# Recognition of a Halostella DUF7344 domain by a helical minibinder

Target, from a DUF7344 domain-containing protein of Halostella: MSKVLSSKDKEQSNTVAYGLDPELDAIFRLLSSQRRRYVLHSLKEYEDPLTLADLAKEVGIRETDGASSDVSVEEVKRISISLYHTHIPKLRDANIVQYDQETEIVTLSDKGVRWEEYEERLQVKNPDPAE

Starting binder, 83 residues: SEEEAREEMKEAILESMRKFRDAYRASGGRADPEVREKAKRYFEEALAVIRRIGGLVSEEEKERWIRKLEEVYEVYLRILRRR

Predicted complex (target, then binder):
């Protein structure tokens, strides 16, 4: 009984790691939103601070999947509201971005730079085709 | 008004950011001496605006806005150092 644990424990450990790793679960929830993934990609691409409005425009362009290089002012405003109320707070609480409310500037934190690399590896293992 | 002064100080910082981004892109993402000189010039231009307009707010608030500009400039110096 005691000697037959190695194979079973390894398989069980792999399965349980996905279900019992709070850090990994938080990552999956954070990255479940296509919009949040576009936020991170936009911030990494420019490697510089972006205003909330600029970020909303970049996210909007990405959400067209290359159909347009521009987004209406009204759509930028709707995306800005969504980023401000939902996505930026989630990313900030996870220490992925920093946000200055007076200037409305968003920057990618050191953790955020590394998360973008990790996200690419997670997408290979756990794609999100429904989005 | 104080609110108008804050909006102008915010715009000064944002203009500095846009100018740096344009210069950095025009160089192909390189830290040429010209891009470094432009980054310093854009910072100094925004600082001058904040100092002039900041007379409409408290000295403490003006200093806080200068610090925000300095933080943005430090990001650009970090980007240029990596290149």
């Amino acid at each position: 009984m005691s000697k037959v644990l190695s194979s079973k424990d390894k398989e069980q450990s792999n399965t349980v790691a996905y279900g019992l790793d709070p850090e990994l679960d938080a990552i999956f929830r954070l990255l479940s939103s296509q919009r949040r993934r576009y936020v991170l990609h936009s911030l990494k691409e420019y490697e510089d601070p972006l205003t909330l409005a600029d970020l909303a425009k970049e996210v909007g362009i990405r959400e067209t999947d290359g159909a347009s290089s521009d987004v209406s002012v009204e759509e930028v405003k709707r995306i800005s509201i969504s980023l401000y109320h939902t996505h930026i707070p989630k990313l900030r609480d996870a220490n992925i971005v920093q946000y200055d409310q007076e200037t409305e500037i968003v920057t990618l934190s050191d953790k955020g730079v590394r998360w973008e690399e990790y996200e690419e590896r997670l997408q290979v293992k756990n794609p999100d085709p429904a989005e | 008004s104080e609110e108008e002064a804050r909006e102008e100080m915010k715009e000064a910082i944002l203009e500095s950011m846009r100018k740096f981004r344009d210069a950095y892109r025009a160089s192909g993402g390189r830290a040429d001496p010209e891009v470094r000189e432009k980054a310093k010039r854009y910072f100094e231009e925004a600082l001058a605006v904040i100092r002039r307009i900041g007379g409409l707010v408290s000295e403490e608030e003006k200093e806080r806005w200068i610090r925000k500009l300095e933080e943005v400039y430090e990001v650009y110096l970090r980007i240029l150092r990596r290149r």

The site is an acidic surface built largely from loops and strands. From binder helix 1, L14 and M17 cover a patch formed by target P49, T51 and I105, flanked by salt bridges from K10 to target E104 and from R21 to target D48. Helix 3 sets R64, W65 and K68 against the target's D100–T103 segment, and V75, Y76 and I79 against its E47–P49 loop.

All structures described here, and every gain, loss or neutral effect, are computational estimates rather than measurements. Each mutant is made from and compared with the working design, the best so far. Residues belong to the binder unless assigned to the target.

## 1. I79L/R82E

In helix 3, I79 rests on target E47 and D48, while R82 has no lasting contact. I79L/R82E is predicted to weaken binding, and the starting design stays. L79 keeps target E47 but loses target D48. Either that loss or the added negative charge near an acidic loop could be responsible.

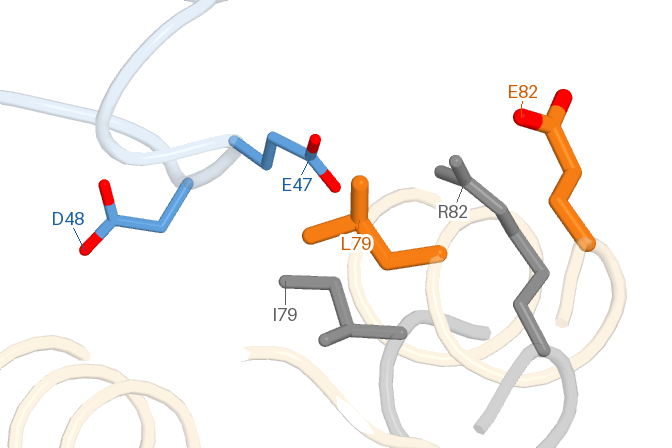
I79L/R82E beside target E47 and D48, with old side chains gray, new ones orange and target residues blue. In every panel, a dashed line is a polar contact in that particular model; the description keeps to bonds found in a majority of the models.

## 2. W65H/Y76W

Both aromatic residues lie in helix 3, W65 against target E102 and T103, and Y76 against target P49. The pair greatly weakens predicted binding and is dropped. No reliable bound arrangement emerges. Histidine may cover too little surface, or tryptophan may crowd the target proline, but the effects cannot be separated.

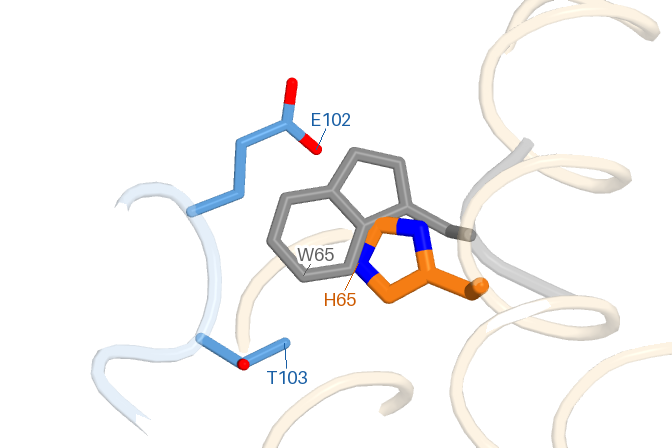
W65H with target E102 and T103.

## 3. L14H

L14, in helix 1, lies against target T51 and I105. When introduced into this binder, L14H improves computed binding, and it enters the working design. Histidine retains both contacts and adds a hydrogen bond to the backbone of target T103, while R21 gains contact with target Y46. The ring probably suits this position because it can both pack and satisfy a polar backbone group.

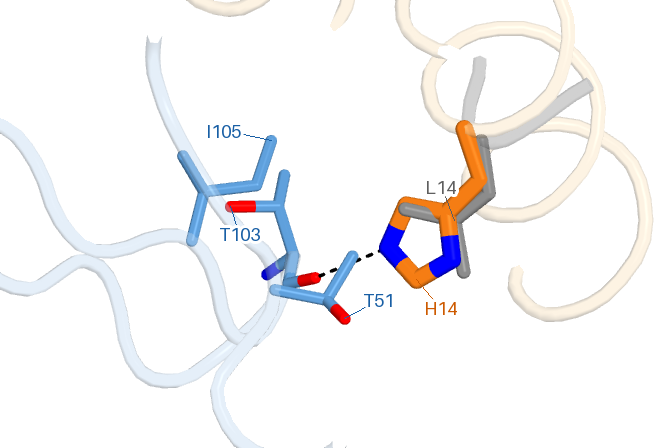
L14H with target T51, T103 and I105.

## 4. M17P/K68L

M17 covers target P49, L50 and I105. K68 lies along target D100, E102 and T103, pairing with both acids. Swapping in M17P/K68L is expected to leave a much weaker binder, so neither is kept. The mutant cannot be placed on the target with confidence. Proline may distort helix 1, and leucine cannot form the lysine's salt bridges; either might suffice.

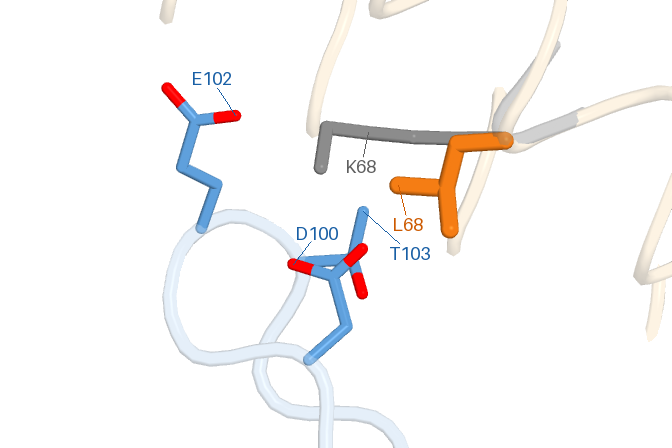
K68L, laid onto the earlier design's pose, with target D100, E102 and T103.

## 5. M17F

Here M17, seated on target P49, L50 and I105, changes alone. The predicted verdict on M17F is strongly detrimental, and methionine stays. Phenylalanine touches target P49 and L50 but misses target I105. R21 also loses target Y46, and I79 loses target E47. A rigid ring seems unable to follow a surface that flexible methionine fits.

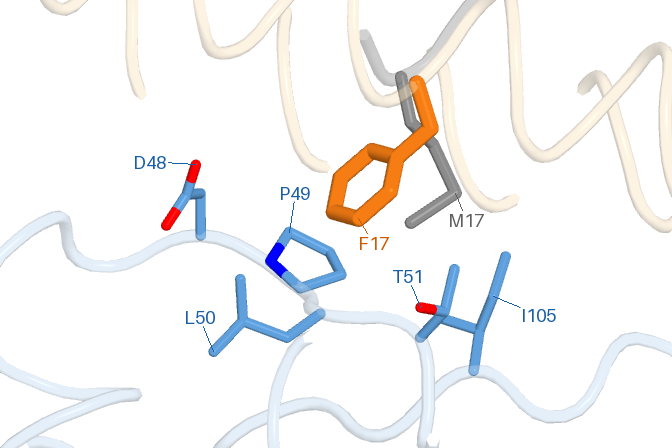
M17F with target D48, P49, L50, T51 and I105.

## 6. E37R/V75I

E37, in helix 2, makes no stable target contact, whereas V75 touches target P49. Taken together, the substitutions appear to favor binding in the model, and both are carried forward. I75 remains on the proline, R37 stays out of contact, and M17 now also reaches target T51. Isoleucine may fill the space better, and the charge reversal may suit an acidic target, but neither is tested alone.

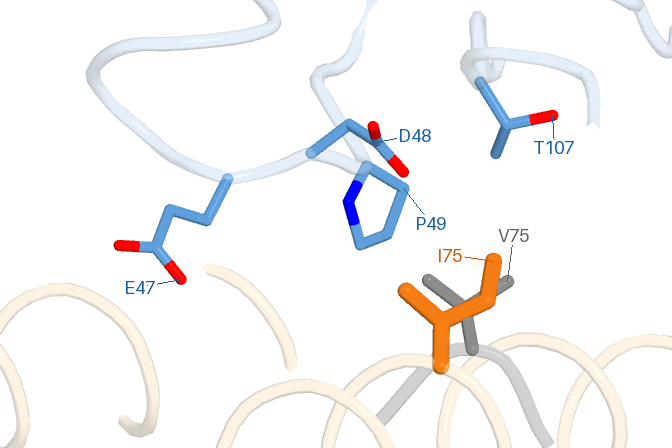
V75I with target E47, D48, P49 and T107.

## 7. I75T/R82G

I75 sits on target P49, and R82 now forms a salt bridge with target E47. I75T/R82G leaves predicted binding about as it is, and the working design is unchanged. Threonine keeps the proline contact, glycine gives up the bridge, and R21 gains target L50. Unless opposing effects cancel, the bridge is dispensable and a smaller β-branched residue is tolerated at 75.

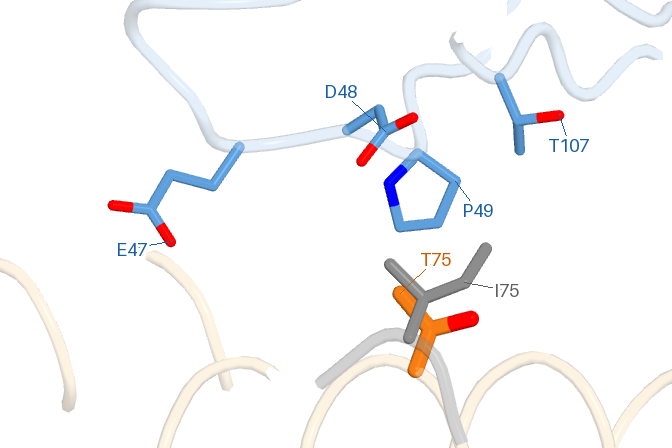
I75T with target E47, D48, P49 and T107.

## 8. S16Q/D22E

Neither S16 nor D22, both in helix 1, touches the target consistently. S16Q/D22E improves modelled binding and joins the working design. The new residues also stay clear of the target, but their neighbours gain contacts: R21 with target L50, Y24 with target Y46, and R25 through a salt bridge with target E58. Glutamine and glutamate favor helices more than serine and aspartate do, so a steadier helix 1 is a plausible cause.

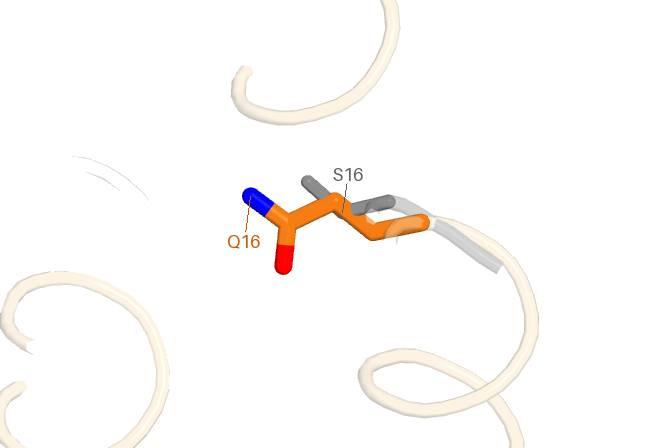
S16Q, with no target residue close enough to be drawn.

## 9. K10R

K10 leans on target T103 and pairs with target E104. When introduced into this binder, K10R is predicted to impair binding, so lysine is retained. Arginine touches both residues and hydrogen-bonds to the backbone of target E102, but the salt bridge disappears, as does the R21 contact with target L50. The placement of the charge apparently matters as well as its sign.

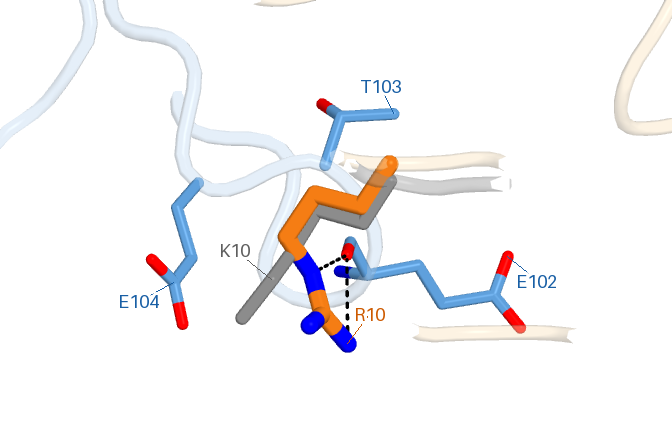
K10R with target E102, T103 and E104.

## 10. E70R

E70, in helix 3, has no persistent partner on the target. Swapping in E70R is expected to give a weaker binder, and it is set aside. R70 finds no partner either. Elsewhere, Y24 leaves target Y46, and R25 trades its bridge to target E58 for a hydrogen bond to target Y46. Local contacts do not explain these distant shifts.

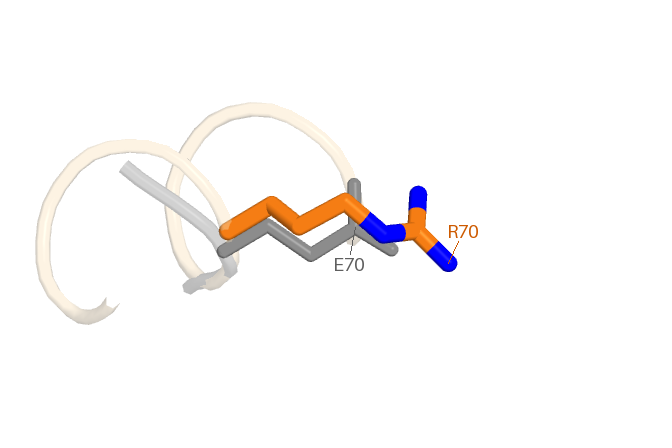
E70R, with no target residue near enough to show.

## 11. I75L

I75, resting on target P49, is exchanged for its isomer. The computed verdict on I75L is detrimental, and isoleucine remains. Leucine still meets the proline, so the contacts offer no explanation. Valine, isoleucine and threonine all branch at the β-carbon, and leucine's more distant branch may fit less closely.

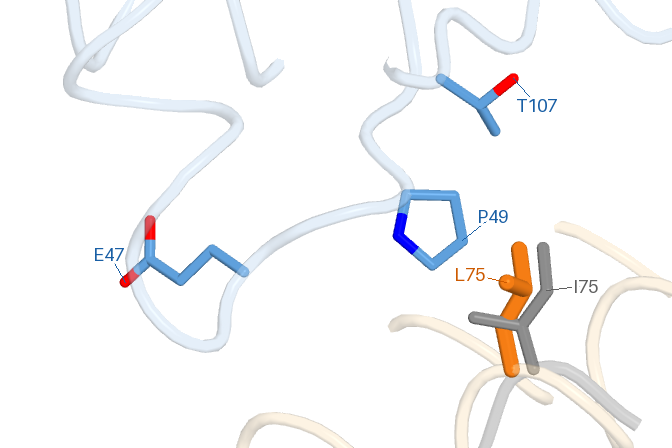
I75L with target E47, P49 and T107.

## 12. H14L

H14 touches target T51 and hydrogen-bonds to the backbone of target T103. Taken on its own, the reversion H14L appears to disfavor predicted binding strongly, and histidine is kept. Leucine contacts target T51 and I105 but cannot make the hydrogen bond. M17, R21 and Y24 lose target T51, L50 and Y46, respectively. Together with mutant 3, this suggests that the bond helps seat helix 1.

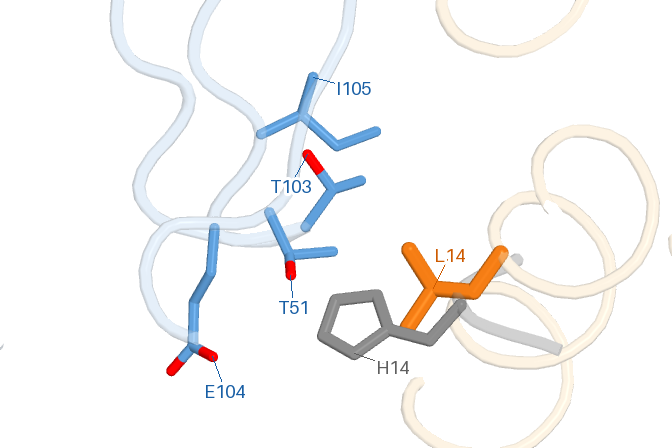
H14L with target T51, T103, E104 and I105.

## 13. K68E

K68 bridges to target D100 and E102 while lying against target E102 and T103. K68E is predicted to weaken binding severely and is discarded. No dependable model of the complex results. The likely cause is repulsion, since a carboxylate replaces the positive charge next to the target's acids.

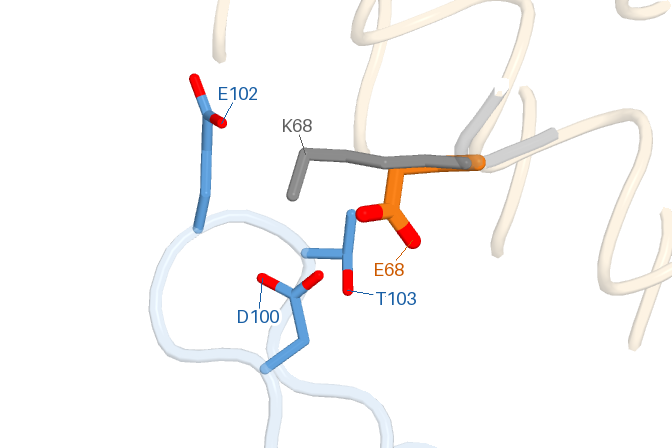
K68E with target D100, E102 and T103.

## 14. M17S/R25Y

M17 spans target P49, L50, T51 and I105. Farther along helix 1, R25 touches target Y46 and pairs with target E58. M17S/R25Y sharply weakens computed binding and is not adopted. Serine only grazes target P49. Y25 contacts target Y46 and hydrogen-bonds to the backbone of target E45 and Y46, but the salt bridge and the Y24 contact with target Y46 are lost. Uncovering the central patch is probably costly, although R25Y may contribute.

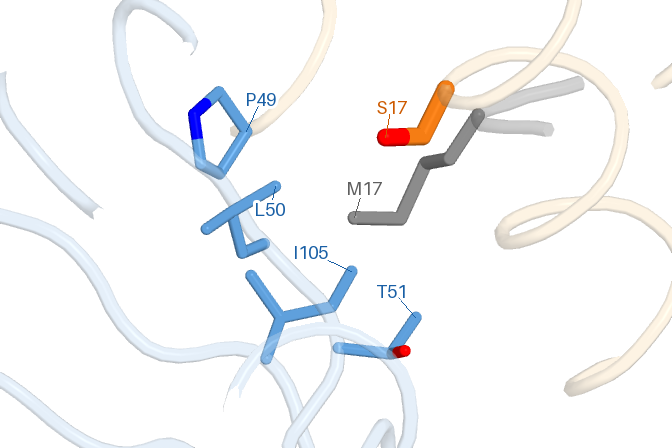
M17S with target P49, L50, T51 and I105.

## 15. I13L/R25Y

I13, in helix 1, just brushes target T103 and I105, while R25 engages target Y46 and E58. Swapping in I13L/R25Y is expected to leave a far weaker binder, so the working design stands. L13 packs more fully on its partners and R21 gains target Y46. Y25 stays on that tyrosine, but again the salt bridge and the Y24 contact vanish. The recurrence casts suspicion on R25Y without isolating it.

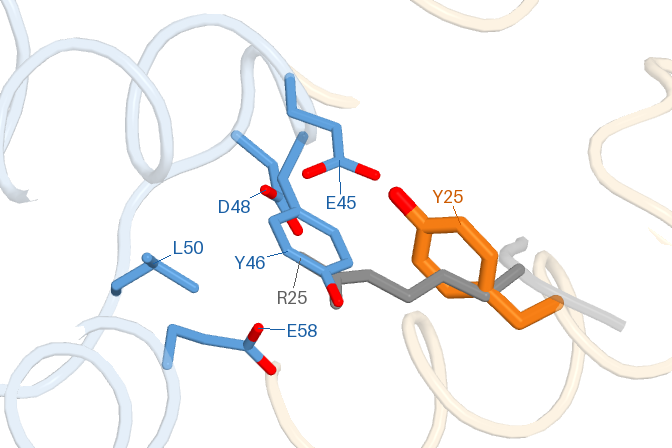
R25Y with target E45, Y46, D48, L50 and E58.

## 16. K10M/Y76F

K10 touches target T103 and pairs with target E104, and Y76 lies on target D48 and P49. The predicted verdict on K10M/Y76F is strongly detrimental, and neither is retained. M10 meets target T103 and E104 without a salt bridge, and F76 keeps only target P49. Some contacts form elsewhere, but M17, R21 and Y24 lose packing. Removal of the lysine's charge, the tyrosine's hydroxyl or both may account for the decline.

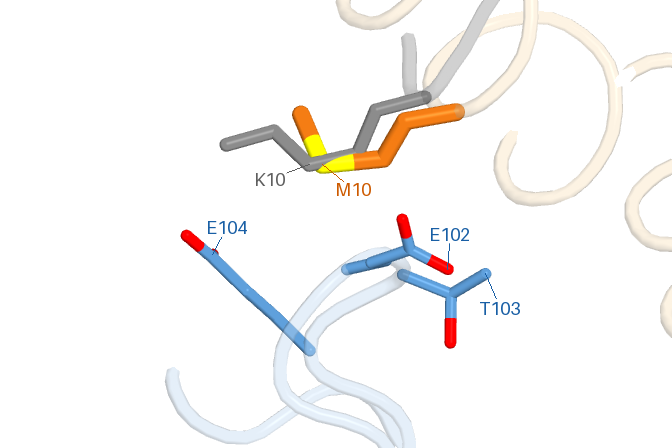
K10M with target E102, T103 and E104.

## The resulting design

The best design carries L14H/S16Q/D22E/E37R/V75I. It is predicted to bind far better than the start, with a confidently modelled interface.

Final sequence: SEEEAREEMKEAIHEQMRKFREAYRASGGRADPEVRRKAKRYFEEALAVIRRIGGLVSEEEKERWIRKLEEVYEIYLRILRRR

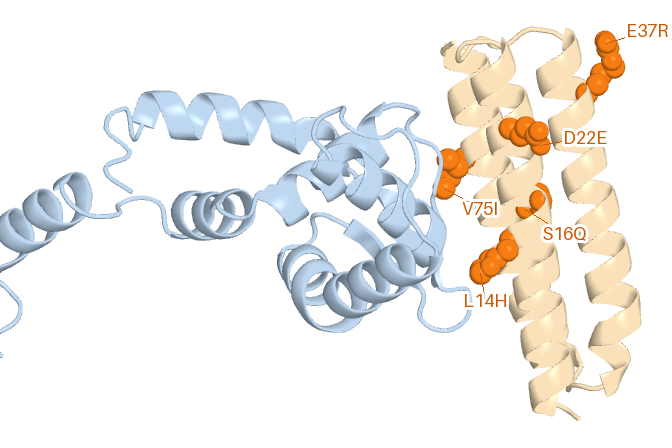
The whole final complex, with the target pale blue, the binder pale orange and side chains that differ from the start as orange spheres.

## What this target wants from a binder

The predictions favor a small, closely fitted core surrounded by well-placed positive charges. At the centre, position 17 prefers flexible methionine across target P49, L50, T51 and I105. Position 14 prefers histidine, which packs while hydrogen-bonding to the backbone of target T103. Target P49 is also covered by a β-branched residue at 75 and by Y76, with I79 alongside, while W65 covers target E102 and T103. The case for keeping W65, Y76 and I79 rests on paired substitutions.

Around this core, the favored design has lysine at 10 for target E104 and at 68 for target D100 and E102. R21 pairs with target D54 and E58, and R25 with target E58, while Y24 and R25 rest on target Y46. R64 pairs with target E102, and R82 and R83 with target E47, although R82 seems expendable. Helix-favoring residues outside the interface may also help.

The predictions argue against an acid at 68, phenylalanine at 17, leucine at 14 or 75, and arginine at 10. Less directly, they discourage proline or serine at 17 and tyrosine at 25. Despite the target's acidity, added positive charge is not reliably favored, as E70R shows; its clearest predicted value is where it meets a particular target carboxylate.